The starting design was a nanobody (VHH) modelled against a bacterial leucine-rich repeat protein, with its CDR3 loop lying across the target's helices and strands. All structures and effects on binding described here were inferred by computation, not observed in experiments.

Target sequence: MMTSLDKYLEIIKKGFSERENLMAMEPLHSIEEIAPLLDETLTYKEFIDINRLLRQKYIVENPEDMLKDVDFNQLSLPSNTRVIYLMGSKSDVLDFSIYEQVEKILLVGARRVRKIILPQNDCVKALGISSMTNLETIENISFHTGMRYLHVDYGVKLPDFDFIRDLNQLLYLSFTANKNLPELDFIQSSSELRFLDFVDTSIFNYASTVSYLKSLKHLRFLTTGRTNQKQRELLRRELPHVCMREE

Starting design: EVQLVESGGGVVQPGGSLRLSCAASGFTFSRYSMYWYRQAAGIERELIASILPGDFPEYVDSVKGRFTISRDNSENTMYLQMNSLRAEDTGLYYCAAAGGPFPFPRHSYLIDYWGQGTLVTVSS

This is the structural model for those sequences.
Amino acid sequence: MMTSLDKYLEIIKKGFSERENLMAMEPLHSIEEIAPLLDETLTYKEFIDINRLLRQKYIVENPEDMLKDVDFNQLSLPSNTRVIYLMGSKSDVLDFSIYEQVEKILLVGARRVRKIILPQNDCVKALGISSMTNLETIENISFHTGMRYLHVDYGVKLPDFDFIRDLNQLLYLSFTANKNLPELDFIQSSSELRFLDFVDTSIFNYASTVSYLKSLKHLRFLTTGRTNQKQRELLRRELPHVCMREE
Amino acid sequence: EVQLVESGGGVVQPGGSLRLSCAASGFTFSRYSMYWYRQAAGIERELIASILPGDFPEYVDSVKGRFTISRDNSENTMYLQMNSLRAEDTGLYYCAAAGGPFPFPRHSYLIDYWGQGTLVTVSS
Repeated sequence: MMTSLDKYLEIIKKGFSERENLMAMEPLHSIEEIAPLLDETLTYKEFIDINRLLRQKYIVENPEDMLKDVDFNQLSLPSNTRVIYLMGSKSDVLDFSIYEQVEKILLVGARRVRKIILPQNDCVKALGISSMTNLETIENISFHTGMRYLHVDYGVKLPDFDFIRDLNQLLYLSFTANKNLPELDFIQSSSELRFLDFVDTSIFNYASTVSYLKSLKHLRFLTTGRTNQKQRELLRRELPHVCMREE
Repeated sequence: EVQLVESGGGVVQPGGSLRLSCAASGFTFSRYSMYWYRQAAGIERELIASILPGDFPEYVDSVKGRFTISRDNSENTMYLQMNSLRAEDTGLYYCAAAGGPFPFPRHSYLIDYWGQGTLVTVSS
């Protein structure tokens, strides 16, 4: 019988371009199903296919569970709700504190929302935030030290990402198309990190950023922000073990 | 078999309008994010507009206010209404699709399916 790792290695090595519909694959309920795959020697294309898998089948388990433009504060979801997927919102605060079994939260396009309140526990394993352009605060995120997956994409108003320092079990971190950051010093605590993506995110202090990235001993894949040729050459020289786009 | 077929390209004078269509088949259209990319000669493809599941459009700054993306899930078709066209809008326009409700892949490497493109020429 093939192991879970052998199954996913076979799929990744064939490439998703040979598959008719990635969305037809069974969802990944736990990132642990593919975590060992991130330690394999893989090509750039194979790492990109893992990114597609995580984004299409891990953070989203059932697309039909999408709650569109609801007044979340008036909802009565089951108390054992494990996965919450919201597109849009009528509220400026999303209070998840009563959902003590929630493991995955995906929030998309809720541009009115300024604050998210997570439960005071360690149950959230995956958080996805996309196009939440007025989001200023994520309360209680530091309790979720077992978080494995975080993405924050496109136009948040978070003052900083310092809360990531408490998320020392992340395997996957993406903060693409965000505001300019002074540096990436907050990633040093993410010692388990395998996959880092900051495409279209500008960083002021790039020299110190290379030092922080070198401290990530398990890093396997990096997609970079806005870089010039000199910066790209420095990254390749200083991070020879990390898969990056050639050129 | 997945197919994305663009149509509606043509030649138009500056200030004119065109409406592009992308007919999709072979996948569950309503679950996919849909995108328009354009490629000018000698330049990499660039994202110009996206429309997520749940009908959330986004635009790059250069087309904001002039272009409108829309989708009709009952017809499995995405549209791009292009108004106030300029010479710099000339290029090959591609329809693209990716599963899940994710933000602009400004880099094309996250796209699952590509169309063949339809040519738009803006010239006097």

Residues were numbered sequentially along each chain, not by an antibody scheme. In CDR3, P101, F102, P103 and F104 covered a surface that included target Y85, H151, S130 and Y154, while binder R106 and D112 formed salt bridges with target D200 and R52, respectively. In CDR2, F56 rested on target M87 and E58 paired with target R111. CDR1 reached target N21, M23 and E64.

## Mutant 1: positions 109 and 113

Two CDR3 mutations, Y to D at position 109 and Y to F at position 113, increased predicted affinity. Binder D109 kept the tyrosine's contact with target I48 and added packing and a hydrogen bond with target Y44, whose hydroxyl suits a carboxylate. Binder F113 settled against target R19, whereas Y113 had only grazed target E20 and N21. Neither mutation was tested alone, and both were carried forward.

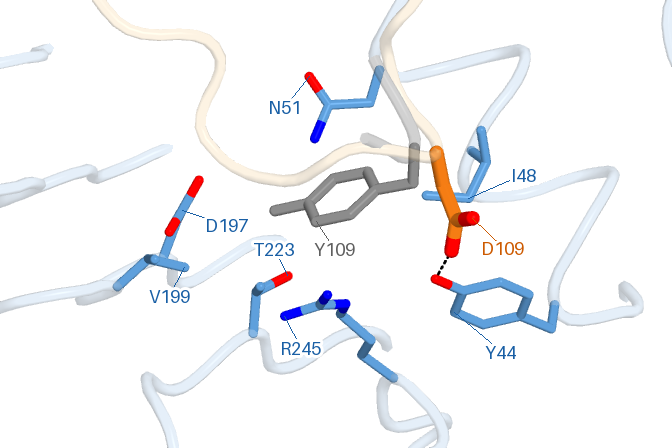
Y to D at position 109, with the old side chain in gray, the new one in orange and target residues, including Y44, I48 and R245, in blue. Throughout, dashed lines are the polar contacts of just the one model drawn; the text goes by what most predictions agree on, which may be fewer bonds.

## Mutant 2: positions 56 and 109

Combining F to Y at position 56 with D to W at position 109 was predicted to be damaging relative to mutant 1. Binder Y56 stayed on target M87 and hydrogen-bonded to the backbone of target G109. Binder W109 lay against target I48 and T223 but lost the bond to Y44, and binder R106 switched its salt bridge from target D153 back to D200. The altered polar contacts may have contributed, and neither mutation was kept.

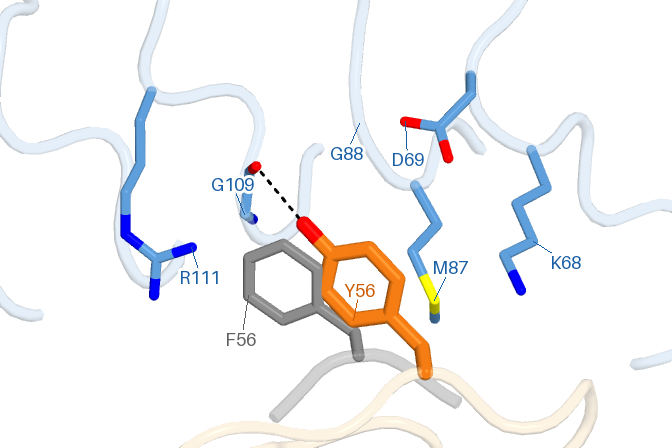
F to Y at position 56, near target K68, M87 and G109.

## Mutant 3: position 104

The CDR3 mutation F to Y at position 104 was predicted to be tolerated, performing about as well as the best design so far. The ring remained on target Y154, gaining a hydrogen bond to it and a contact with target A177. The bond may only have repaid the cost of removing water from the hydroxyl. F104 was retained.

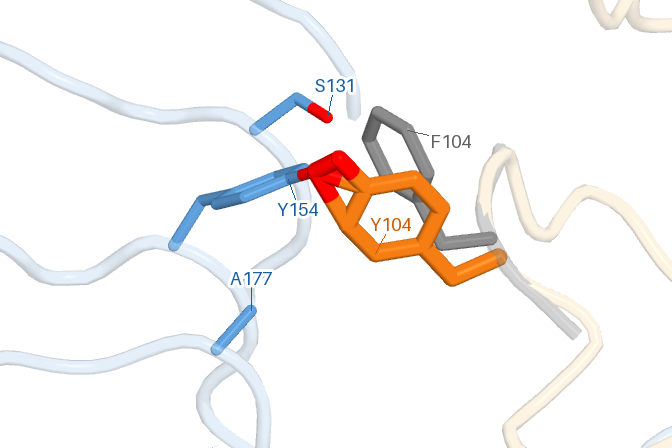
F to Y at position 104, beside target S131, Y154 and A177.

## Mutant 4: positions 57 and 113

With P to A at position 57 and F to Y at position 113, the design was expected to be a stronger binder than mutant 1. In CDR2, P57 had scarcely reached target R111, whereas A57 formed a backbone hydrogen bond to it. Binder F56 also gained contact with target S131, and binder P101 with target V108. Either ring at position 113 lay against target R19, suggesting that the benefit came from relaxing CDR2, although this was not isolated. The mutant became the best design so far.

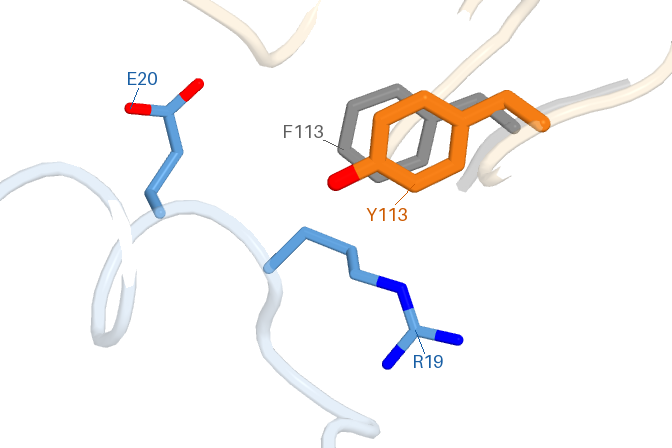
F to Y at position 113, next to target R19 and E20.

## Mutant 5: position 103

Predicted affinity decreased with P to T at position 103. This CDR3 proline had sat against target S130, which threonine only brushed, and binder P101 lost its contact with target V108. The rigid proline ring probably helped fit the loop to the strands, and it was kept.

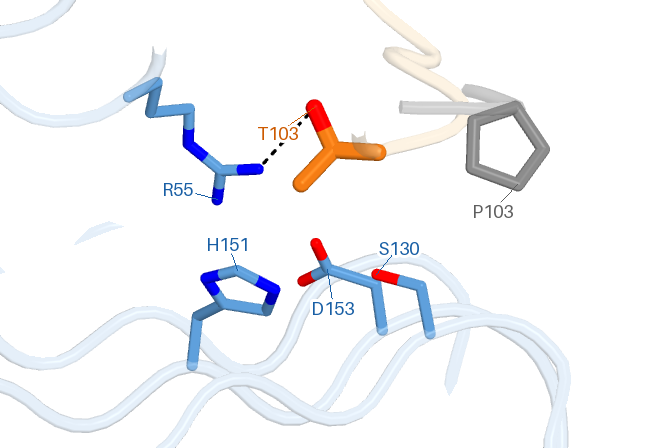
P to T at position 103, with the old binder laid onto the new pose near target S130, H151 and D153.

## Mutant 6: position 54

In CDR2, G to E at position 54 was predicted to be damaging. Glutamate preserved glycine's backbone hydrogen bond to target K68 and added packing against target M66 and K68. However, binder F56 lost target S131, and binder P101 lost target V108. Making room for a side chain may have shifted the binder, and the mutation was dropped.

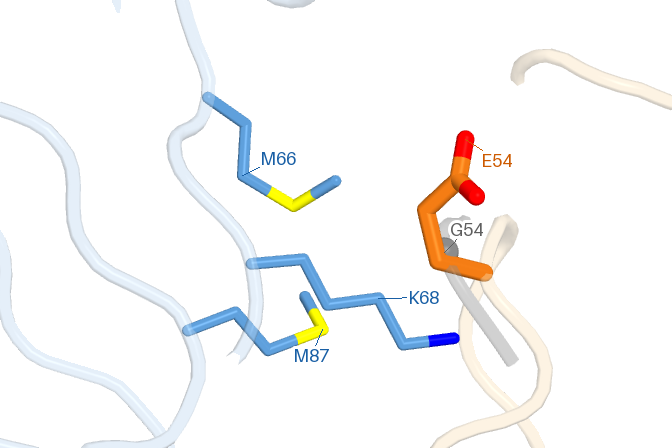
G to E at position 54, near target M66, K68 and M87.

## Mutant 7: positions 53 and 56

The mutant carrying P to L at position 53 and F to H at position 56 was expected to be a weaker binder than mutant 4. Like proline, binder L53 made only glancing contacts around target M66 and M87. Binder H56 stayed on target M87 and G109 and hydrogen-bonded to target R111, but no longer packed against R111 or S131. Either the smaller, more polar ring or the loss of proline could have been responsible. Both mutations were discarded.

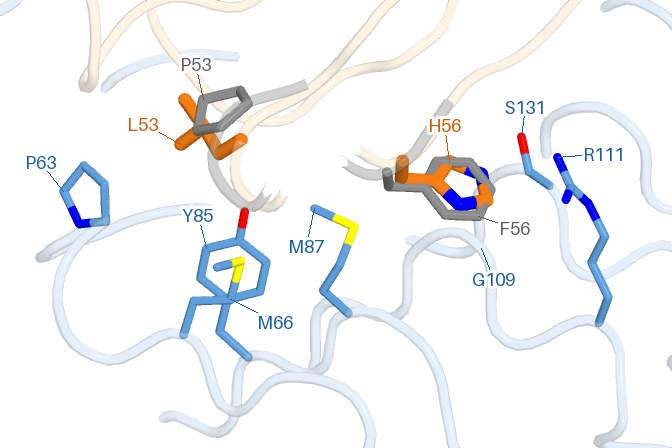
P to L at position 53 and F to H at position 56, with target M66, M87 and R111.

## Mutant 8: position 102

Predicted affinity was essentially unchanged by F to N at position 102. Phenylalanine had packed against target R55 and H151, while asparagine only skimmed target R55 and D153. New contacts from binder E58 to target Y154 and binder Y113 to target E18 may have compensated. The ring therefore appeared dispensable, but mutant 4 remained the best design so far.

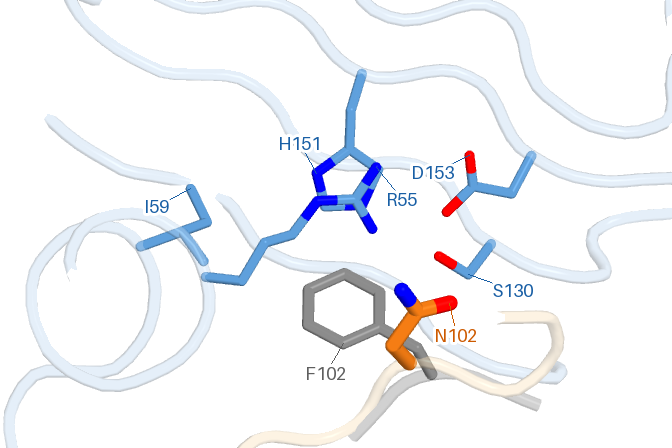
F to N at position 102, facing target R55, H151 and D153.

## Mutant 9: position 56

On its own, F to Q at position 56 decreased predicted affinity. Phenylalanine had spanned target M87, G109, R111 and S131, whereas glutamine packed only against M87. A flexible polar side chain seemed a poor substitute for a broad hydrophobic ring on this patch, and F56 stayed.

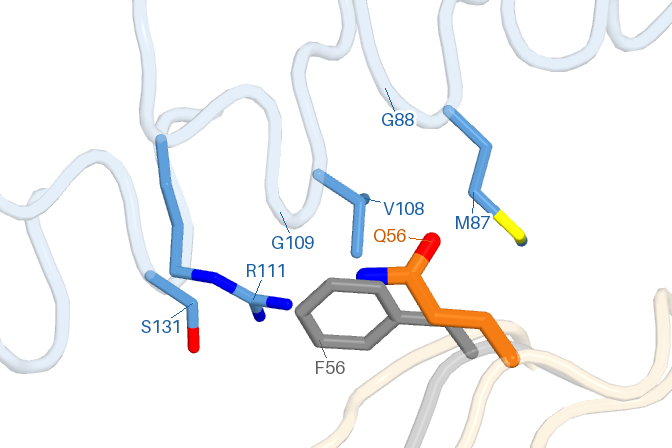
F to Q at position 56, among target M87, G109, R111 and S131.

## Mutant 10: position 104

The mutation F to R at position 104 was predicted to be advantageous over mutant 4. Arginine maintained the packing against target Y154 and added a hydrogen bond to it. Elsewhere, binder E58 gained a hydrogen bond to target S131, while binder A57 lost its bond to target R111. Tyrosine had also bonded to Y154 without benefit, so that bond alone did not explain the gain; arginine's charge or flexibility may have mattered. This became the best design so far.

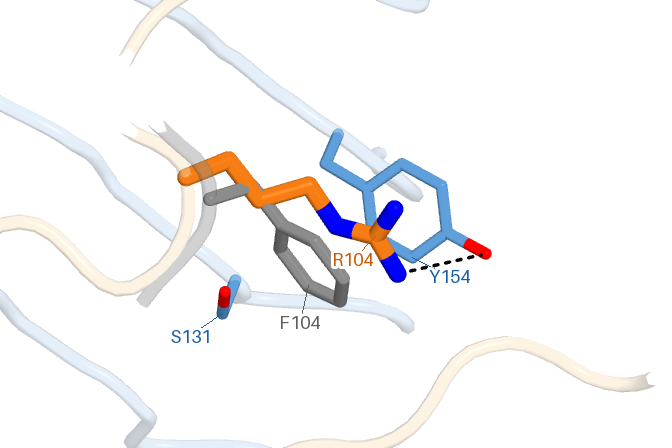
F to R at position 104, beside target S131 and Y154.

## Mutant 11: position 111

Changing I to L at position 111 was expected to give a weaker binder than mutant 10. The backbone of binder I111 had hydrogen-bonded to target R52, but L111 made no lasting contact with the target. Isoleucine branches closer to the backbone, which may have held this part of CDR3 in place. It was retained.

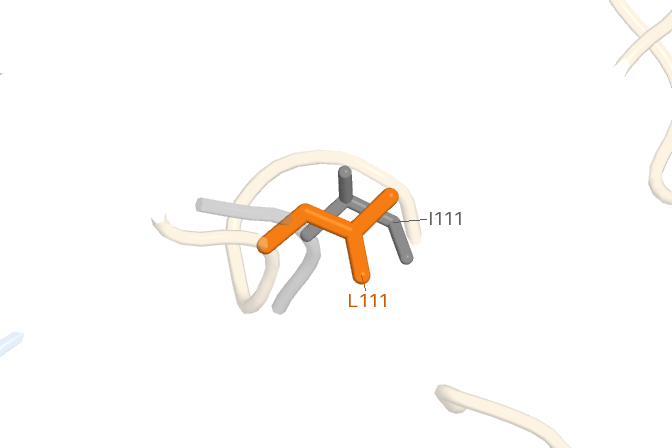
I to L at position 111, with no target residue close enough to be drawn.

## Mutant 12: positions 99 and 102

Together, G to N at position 99 and F to D at position 102 sharply decreased predicted affinity. Binder N99 turned glycine's marginal contacts into packing against target M23 and a backbone hydrogen bond to target Q56. However, binder D102 lost target H151 and hardly reached R55, and binder Y32, P103 and L110 lost packing against target M23, V108 and R55, respectively. Since N102 had been tolerated, crowding at position 99 or the new charge seemed likelier causes than the missing ring alone. Neither mutation was kept.

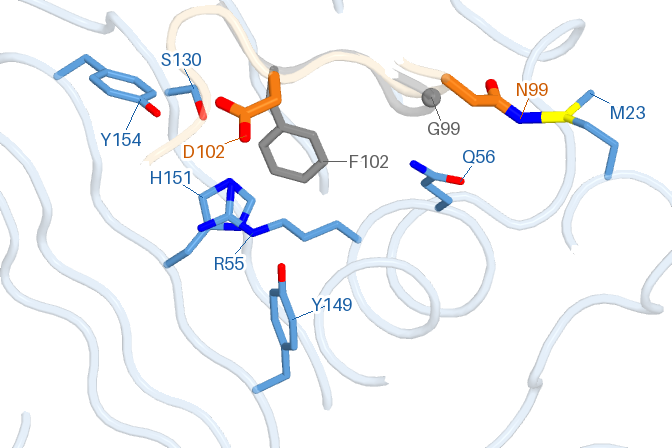
G to N at position 99 and F to D at position 102, with target M23, R55, Q56 and H151.

## Mutant 13: positions 27 and 102

Pairing F to A at position 27 with F to L at position 102 was predicted to be severely damaging. Binder F27, in CDR1, had only grazed target E20, while binder F102 had rested on target R55 and H151. The mutant could not be placed reliably on the target, so contacts offered no explanation. F27 may have supported the fold of CDR1, but its role was not isolated. Mutant 10 remained the best design so far.

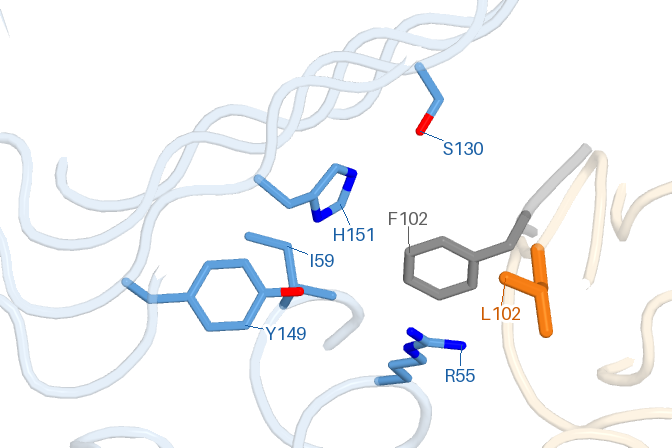
F to L at position 102, with target R55, I59 and H151.

## Mutant 14: positions 56 and 112

With F to M at position 56 and D to R at position 112, the design was expected to be a far weaker binder. No dependable binding arrangement emerged. Binder D112 had paired with target R52 and hydrogen-bonded to target Q56, so reversing its charge plausibly caused repulsion. Removing the ring that lay on target M87 may have added to the cost. Both mutations were discarded.

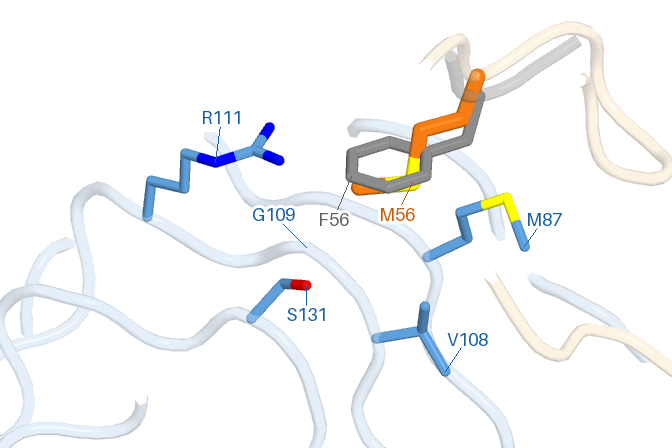
F to M at position 56, with target M87, G109, R111 and S131.

## The final design and the target's preferences

Mutant 10 was the best design overall and was expected to be a much stronger binder than the start. It carried P to A at position 57, F to R at position 104 and Y to D at position 109, with position 113 restored to tyrosine.

Final design: EVQLVESGGGVVQPGGSLRLSCAASGFTFSRYSMYWYRQAAGIERELIASILPGDFAEYVDSVKGRFTISRDNSENTMYLQMNSLRAEDTGLYYCAAAGGPFPRPRHSDLIDYWGQGTLVTVSS

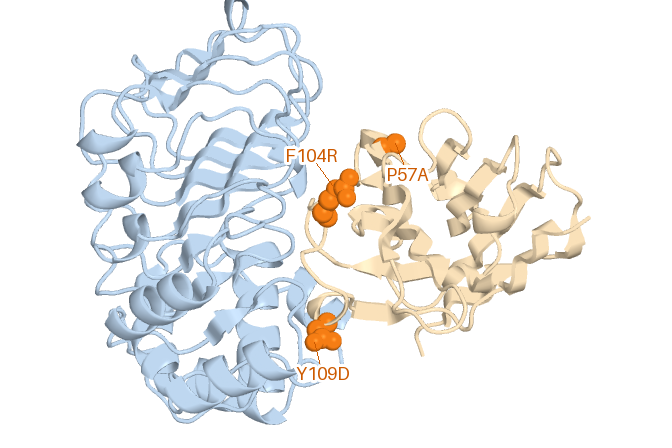
The whole final complex, with the target in pale blue, the binder in pale orange and side chains that differ from the start as orange spheres.

The final interface was modelled with confidence, and the predictions favored matched charges across it. Binder D109 paired with target R245 and bonded to Y44, binder D112 paired with target R52, and binder E58 with target R111. Binder R106 engaged target D153 and D197, while arginine was the best residue tried at position 104, against target Y154.

The predictions also favored phenylalanine at binder position 56, on the patch around target M87, and keeping binder G54, P103 and I111, which probably shaped the loops. Position 102 accepted asparagine. They argued against glutamine at position 56 and, less certainly because these came in paired mutations, against other replacements there, tryptophan at 109, a positive charge at 112, aspartate or leucine at 102, and the loss of binder F27 or G99.